Student: The target is CoA pyrophosphatase from Eubacteriales: MTIAEMKHHFTHRELGIQGAVGEYAILVPLAQWEGKLCLLFETRAETLVGHQPGEVCFPGGRRERGERPVETALRETWEEIGIPPEEIEILAPLDVIQDISDRVVYPFLGTISPQGVDRLAASAAEVKNVFFVPLDYLMHYPEEVYRYTVSAQVDDQFPYERMGFPKNYPWRTGFMDVPIYEYEGHFIWGMTARTVRWLLRELRAMEGEG

The starting minibinder is: SDELEEKFYDMLREFMRLQGKDKEAAEKELKKIAELVKKNPKKMAKYRKLIERFLKKEGVDFDLDD

Predicted starting complex, target first:
Amino acid sequence: MTIAEMKHHFTHRELGIQGAVGEYAILVPLAQWEGKLCLLFETRAETLVGHQPGEVCFPGGRRERGERPVETALRETWEEIGIPPEEIEILAPLDVIQDISDRVVYPFLGTISPQGVDRLAASAAEVKNVFFVPLDYLMHYPEEVYRYTVSAQVDDQFPYERMGFPKNYPWRTGFMDVPIYEYEGHFIWGMTARTVRWLLRELRAMEGEG
Amino acid sequence: SDELEEKFYDMLREFMRLQGKDKEAAEKELKKIAELVKKNPKKMAKYRKLIERFLKKEGVDFDLDD
């Protein structure tokens, strides 16, 4: 192999994220509902393998080859809750989420038209129900946050002595703050709640600037 | 037309309600939608890709082209 071959290969490849186990996209959807600006959420169907029963999430799913992340978010929304892309206006990409499971998630802030809301049709295979939470409710929700410790469970074959390390090597630990929001019997938690909290902080900062 | 689009969405809504709950009924409804798309390739072009994906997901063998 030559340096010229390396240069050609690495300058013609698409950049990715090392260590990511998958790329996903979600829509963070705003809609007018019952006279209020709301966020739309879905709960996952109880028959889905690999999800908690009644897990609350935003519409979205795994990016497919050749898709831009925004196309993934729109496609998955159409498939899961029947709202066609033409009834969704993408306002902006939001900051990328890297969750604890090494998933990379591309979020998009968007609005669903009244016609889009009228076309809502949840897939019974994937979605138990869809619900709306007023943004103002979330903005005034008394913050409820729990801290989880994140630590390494290291292979017991790790060669501490050979590397000159003590057996009590201080592997880095981290923590993750996980908020909980409750609305009309729905609990929003996990990555979804962290995304909501991030968005609310951005919106508060926006209002403080004006 | 608006009438054709409304018919499509009525059928799509019924399919999605059945999906994961009644396999035989869902497949029957999906085939109805696929026939509508097949018979109206120009006006239903924007829905074709969605229906292809549902056909694959449900394991329904339907040729939209012939």

All structures and binding outcomes here are predictions, with no experimental measurements behind them.

Does changing the binder's Q to R at position 19 and E to K at position 27 push affinity up or down?

Tutor: Up, by prediction, so this candidate becomes the parent, the design we build on. Like the glutamine, loop residue R19 hydrogen-bonds to target S123 and the A125 backbone, but it adds a salt bridge to target E126. Binder K57 loses its own bridge there, and binder M16 leaves target G82. Position 27, in helix 2, makes no lasting contact either way, so R19 is the likelier contributor, though neither substitution is isolated.

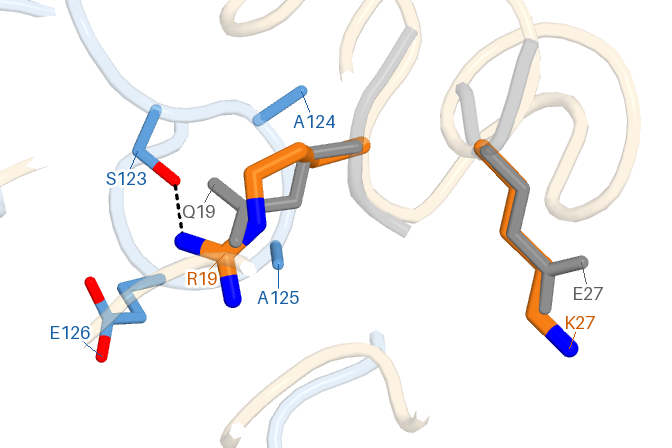
Q to R at position 19 and E to K at 27, with old side chains gray, new ones orange, and target S123, A124, A125 and E126 blue. Only one of the repeated predictions is pictured each time, with dashes for its possible hydrogen bonds; the text goes by what most predictions agree on, which may be fewer bonds.

Student: True or false: with E to Q at position 5, E to V at 6, Y to Q at 9 and R to M at 53, the candidate binds less well than the parent.

Tutor: True, predicted binding is far weaker, with no reliable placement on the target. In the parent, Y9 rests against target P84 and R119, E5 pairs with that same arginine, and R53 bridges target E64 and E79. Losing the ring or either charge could be responsible.

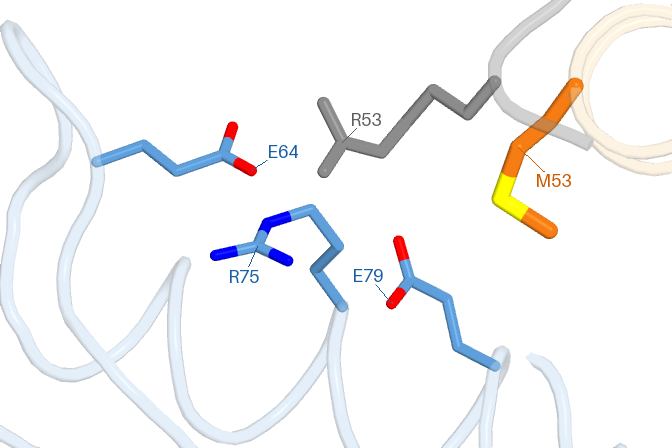
R to M at position 53, with target E64, R75 and E79.

Student: What would you anticipate from R to Y at position 53 alone?

Tutor: A steep predicted decline, with no dependable pose. Although the arginine in helix 3 lies against the target's like-charged R75, its salt bridges to target E64 and E79 seem to outweigh that repulsion. Neutral tyrosine cannot replace them.

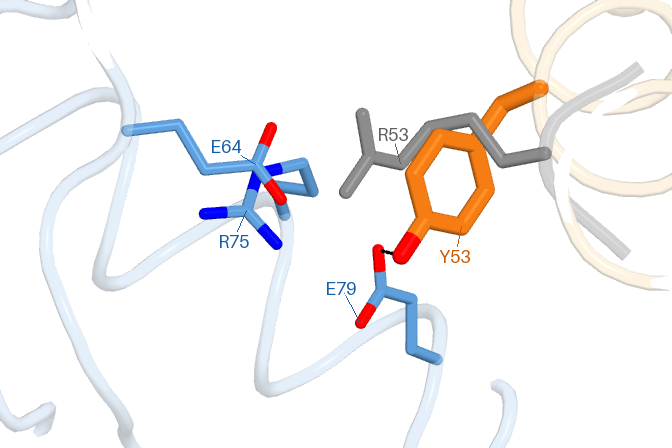
R to Y at position 53, beside target E64, R75 and E79.

Student: Will the target be bound less tightly after Y to F at position 9?

Tutor: No, about equally tightly in the prediction, so the parent stays. Phenylalanine in helix 1 still lies against target P84 and R119, suggesting that the hydroxyl is dispensable. Binder Y47 gains a hydrogen bond to target E86, without evident benefit.

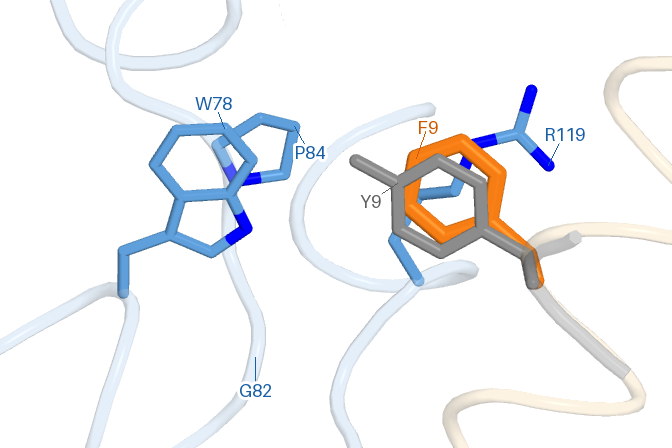
Y to F at position 9, with target W78, G82, P84 and R119.

Student: How would binding shift with R to S at position 19 and R to H at 53?

Tutor: It is predicted to weaken greatly, and the pose is uncertain. Serine cannot form the salt bridge to target E126, and histidine, shorter than arginine and mostly neutral, is a poor partner for target E64 and E79. Either loss may matter.

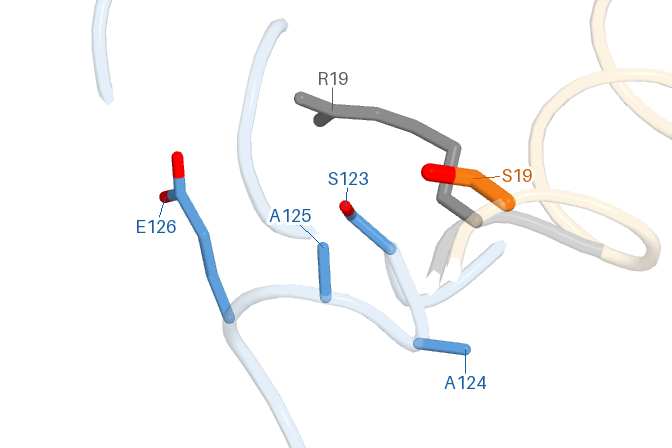
R to S at position 19, with target S123, A124, A125 and E126.

Student: Quick question: does Y to F at position 47 improve binding?

Tutor: Yes, predicted binding goes up, and this is the new parent. Either ring, projecting from helix 3, sits against target W78, and dropping the hydroxyl may suit that hydrophobic contact. Elsewhere, binder R13 gains a hydrogen bond to the backbone of target L120, while binder K21 loses contact with target A124.

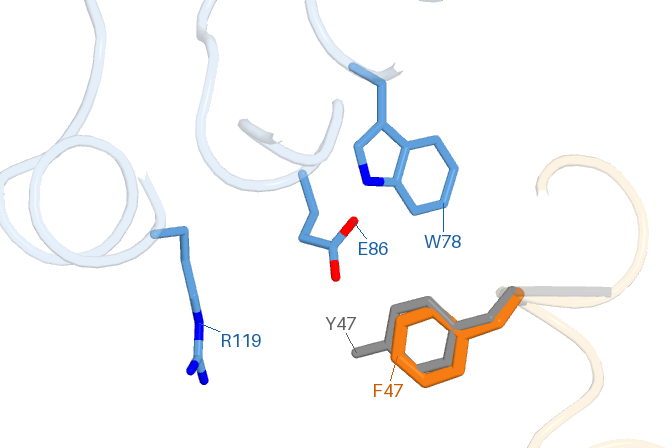
Y to F at position 47, with target W78, E86 and R119.

Student: In your view, does D to S at position 2 push affinity up or down?

Tutor: Far down, in the prediction. Neither residue at this loop position keeps contact with the target, so the contacts don't explain the drop.

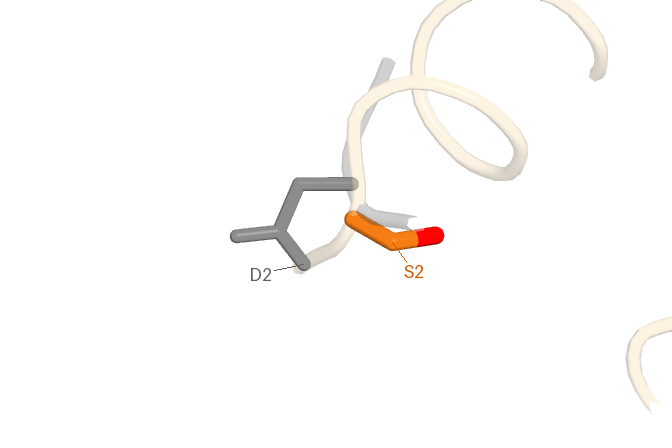
D to S at position 2, with no target residue close enough to draw.

Student: True or false: binding falls with Y to E at position 9, R to L at 13, R to L at 19 and R to E at 53.

Tutor: True, computed binding falls sharply, and no convincing complex emerges. Glutamate at 53 would face target E64 and E79 with a repelling charge. The binder also loses its ring against target P84 and the arginines that meet target L120 and S123, so the blame cannot be assigned to one substitution.

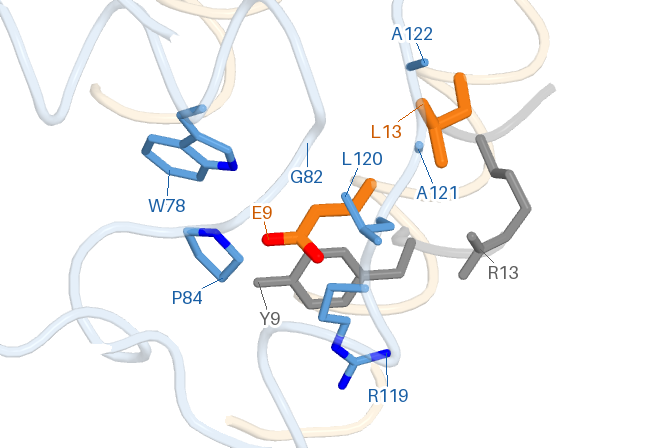
R to L at position 13 and Y to E at 9, laid onto the parent's pose near target P84, R119, L120 and A121.

Student: What outcome would you expect from D to E at position 10?

Tutor: A large predicted decline. This helix 1 side chain keeps its charge and grows by one carbon, and neither version steadily touches the target. The contacts offer no explanation.

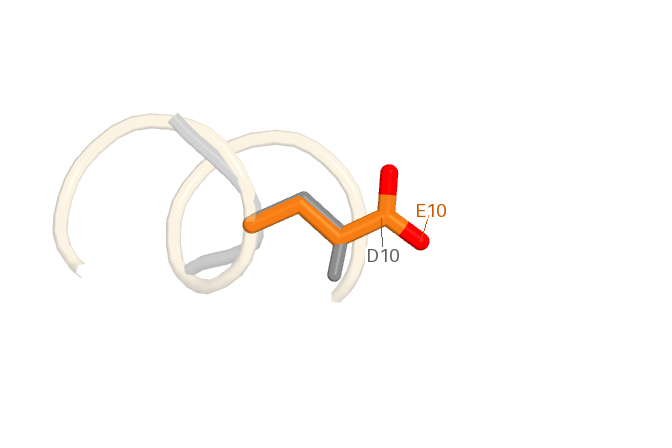
D to E at position 10, with no target residue near enough to show.

Student: Will the target be held less tightly after R to A at position 19 and L to Y at 50?

Tutor: Yes, much less tightly, as modelled. Binder A19 only grazes target S123 and A125, where arginine has a hydrogen bond and close packing. Y50 keeps leucine's contact with target W78 and adds target P85. Binder F8, L12 and F54 now touch W78 too, but F47 leaves it, and binder R13 and M16 lose their contacts with target L120 and E79, respectively. The added packing apparently fails to repay those losses.

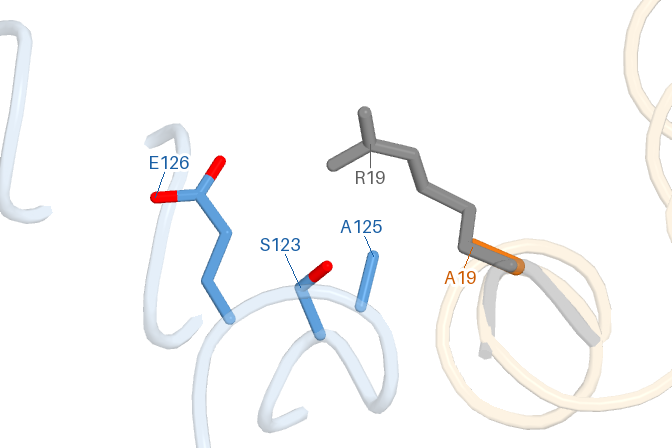
R to A at position 19, with target S123, A125 and E126.

Student: How would binding shift with R to Y at position 17, R to A at 19, R to I at 53 and K to E at 57?

Tutor: It is expected to weaken severely, with no trustworthy pose. The parent's R17 only brushes the target, but R19 hydrogen-bonds to target S123, and both R53 and K57 pair with target E79. Removing one positive charge there and reversing the other is a plausible cause.

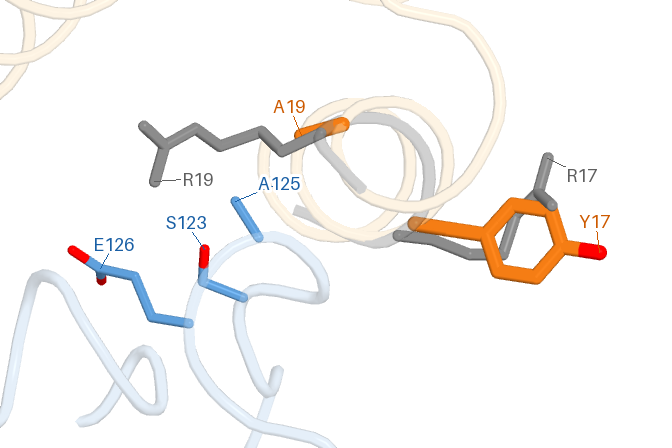
R to A at position 19 and R to Y at 17, laid onto the parent's pose near target S123, A125 and E126.

Student: Do E to G at position 6 and Y to R at 9 make it bind better?

Tutor: No, predicted binding is far worse, and the placement is unresolved. The parent holds target R119 through a salt bridge from E6 and packing from Y9. This candidate removes the acid and would bring a positive charge beside that arginine. Glycine may also loosen helix 1.

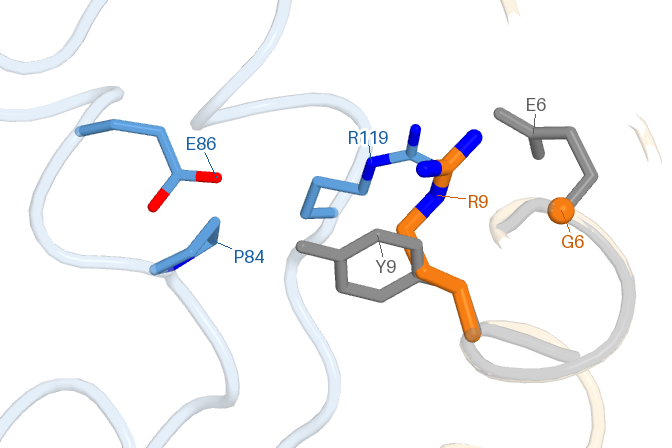
Y to R at position 9 and E to G at 6, laid onto the parent's pose near target P84, E86 and R119.

Student: Which way does affinity go with E to R at position 6, M to R at 16, G to A at 20 and L to F at 50?

Tutor: Steeply down, by prediction, without a settled pose. Binder M16 nestles against target E79, A121 and S123, where arginine may fit poorly, and R6 would repel target R119. Added bulk in the loop at 20, or against target W78 at 50, could also contribute.

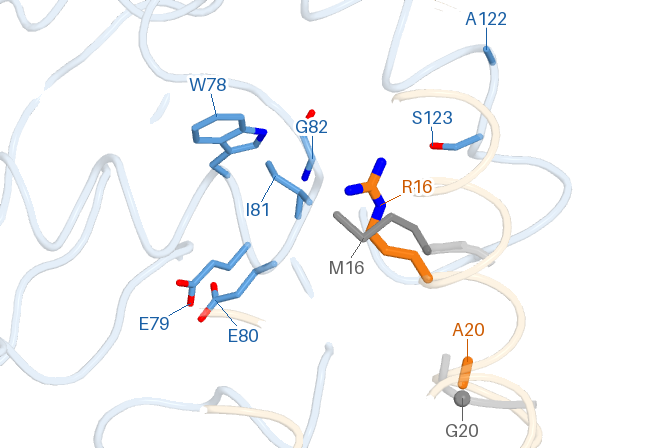
M to R at position 16 and G to A at 20, with target residues including E79, G82, A122 and S123.

Student: True or false: with L to K at position 50, the candidate no longer binds as well as the parent.

Tutor: True, it is predicted to bind far less well, with no clear docking arrangement. Leucine gives target W78 a nonpolar surface, and burying lysine's charge there is probably costly.

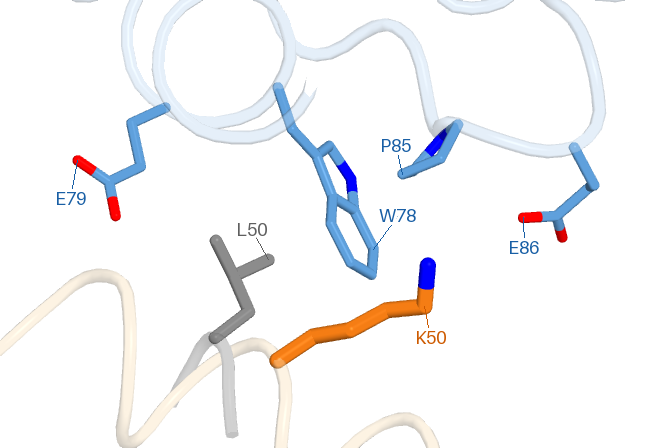
L to K at position 50, laid onto the parent's pose near target W78, E79, P85 and E86.

Student: What would you anticipate from Y to R at position 9, R to K at 13, R to Q at 19 and L to I at 50?

Tutor: A major decline in computed binding, with the pose in doubt. Arginine at 9 would again crowd target R119 with like charge. The milder substitutions could also disturb contacts with target L120, S123 and W78, so position 9 is only a suspect.

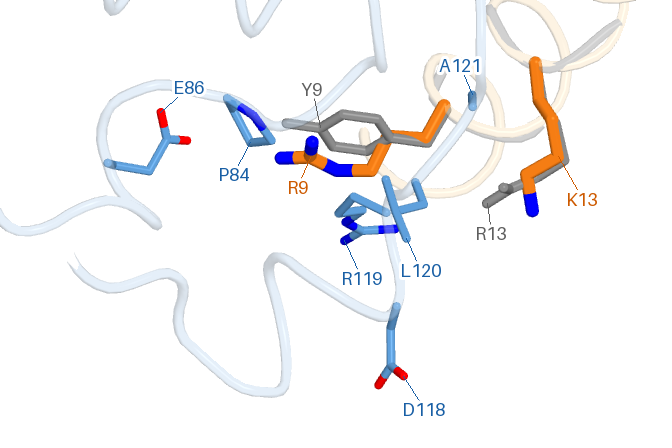
Y to R at position 9 and R to K at 13, laid onto the parent's pose near target P84, R119, L120 and A121.

Student: Will binding be less tight after G to Y at position 20?

Tutor: Yes, far less tight in the prediction, which yields no reliable pose. Glycine hardly meets target A124 and A125, but it can adopt backbone angles that other residues resist. Tyrosine may distort the loop carrying binder R19, or simply lack room.

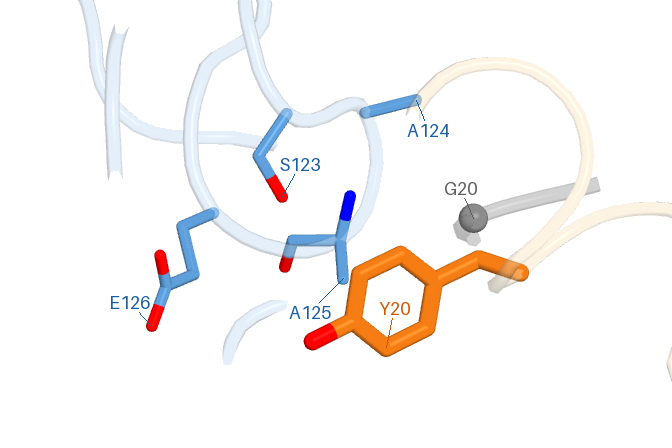
G to Y at position 20, laid onto the parent's pose near target S123, A124, A125 and E126.

Student: How would binding shift with D to S at position 2, E to A at 3, D to E at 10 and N to Y at 40?

Tutor: It is predicted to strengthen, and this candidate becomes the parent. None of these positions holds a target contact before or after, although binder S1 gains a hydrogen bond to target R119. The substitutions at 2 and 10 each fare very badly alone, so their effects appear to depend on context in a way the contacts don't explain.

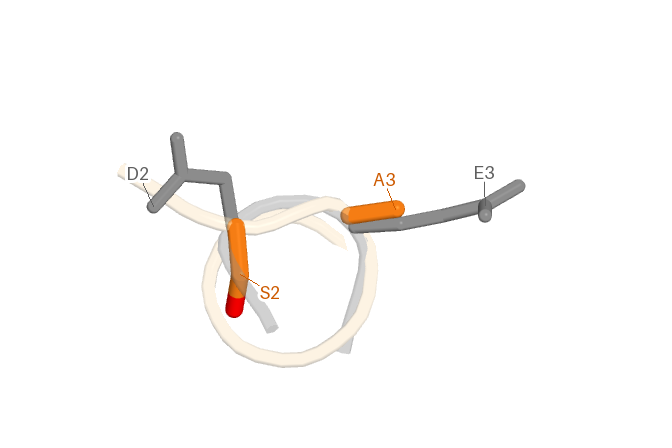
D to S at position 2 and E to A at 3, with no target residue close enough to draw.

Student: Is binding better with S to D at position 1, M to R at 16, R to L at 19 and K to T at 21?

Tutor: No, modelled binding is much worse, with no credible pose. The parent's K21 has no steady partner, but S1 bonds to target R119, and M16 and R19 both lie along the target loop around S123. Disrupting that loop contact is a reasonable guess, though no substitution is isolated.

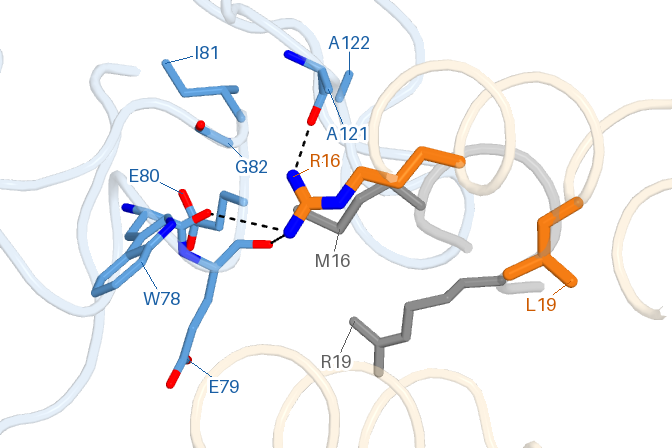
M to R at position 16 and R to L at 19, with target residues including E79, G82, A121 and A122.

Student: Which design is best overall?

Tutor: The current parent, which is predicted to bind far better than the start and has a confidently modelled interface. It carries D to S at position 2, E to A at 3, D to E at 10, Q to R at 19, E to K at 27, N to Y at 40 and Y to F at 47.

Its sequence is: SSALEEKFYEMLREFMRLRGKDKEAAKKELKKIAELVKKYPKKMAKFRKLIERFLKKEGVDFDLDD

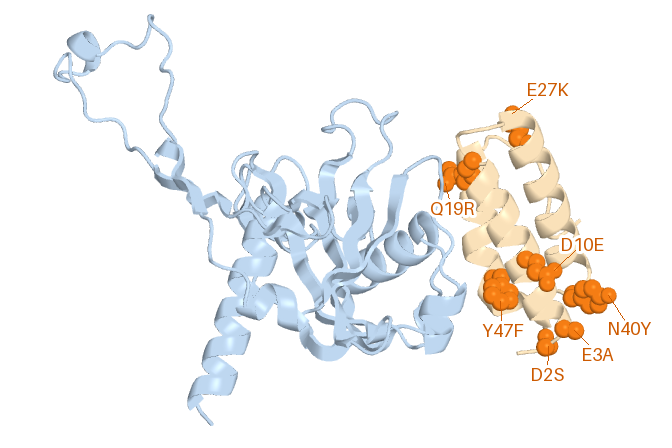
The final complex, with the target pale blue, the binder pale orange and side chains that differ from the start as orange spheres.

Student: What does this target want from a binder?

Tutor: On helix 3, the predictions favor nonpolar F47 and L50 against target W78, and positively charged R53 reaching target E64 and E79. Single substitutions support each of these. Around them, binder K46 pairs with target E86, while binder F54 and K57 meet target E79.

On helix 1, they favor an aromatic ring at 9, tyrosine or phenylalanine, against target P84 and R119. Binder S1 and E6 also engage R119, and binder R13 bonds to the target backbone, now at D118. Binder M16 and R19 pack along the target loop and pair backbone to backbone with its A124 and A125. These last five positions change only in combinations, so their individual needs are less certain.

The predictions argue against removing the charge at 53, putting lysine at 50 or replacing glycine at 20 with something bulky, and more tentatively against positive charges facing target R119. Even substitutions away from the interface can shift predicted binding greatly, so each combination needs its own assessment.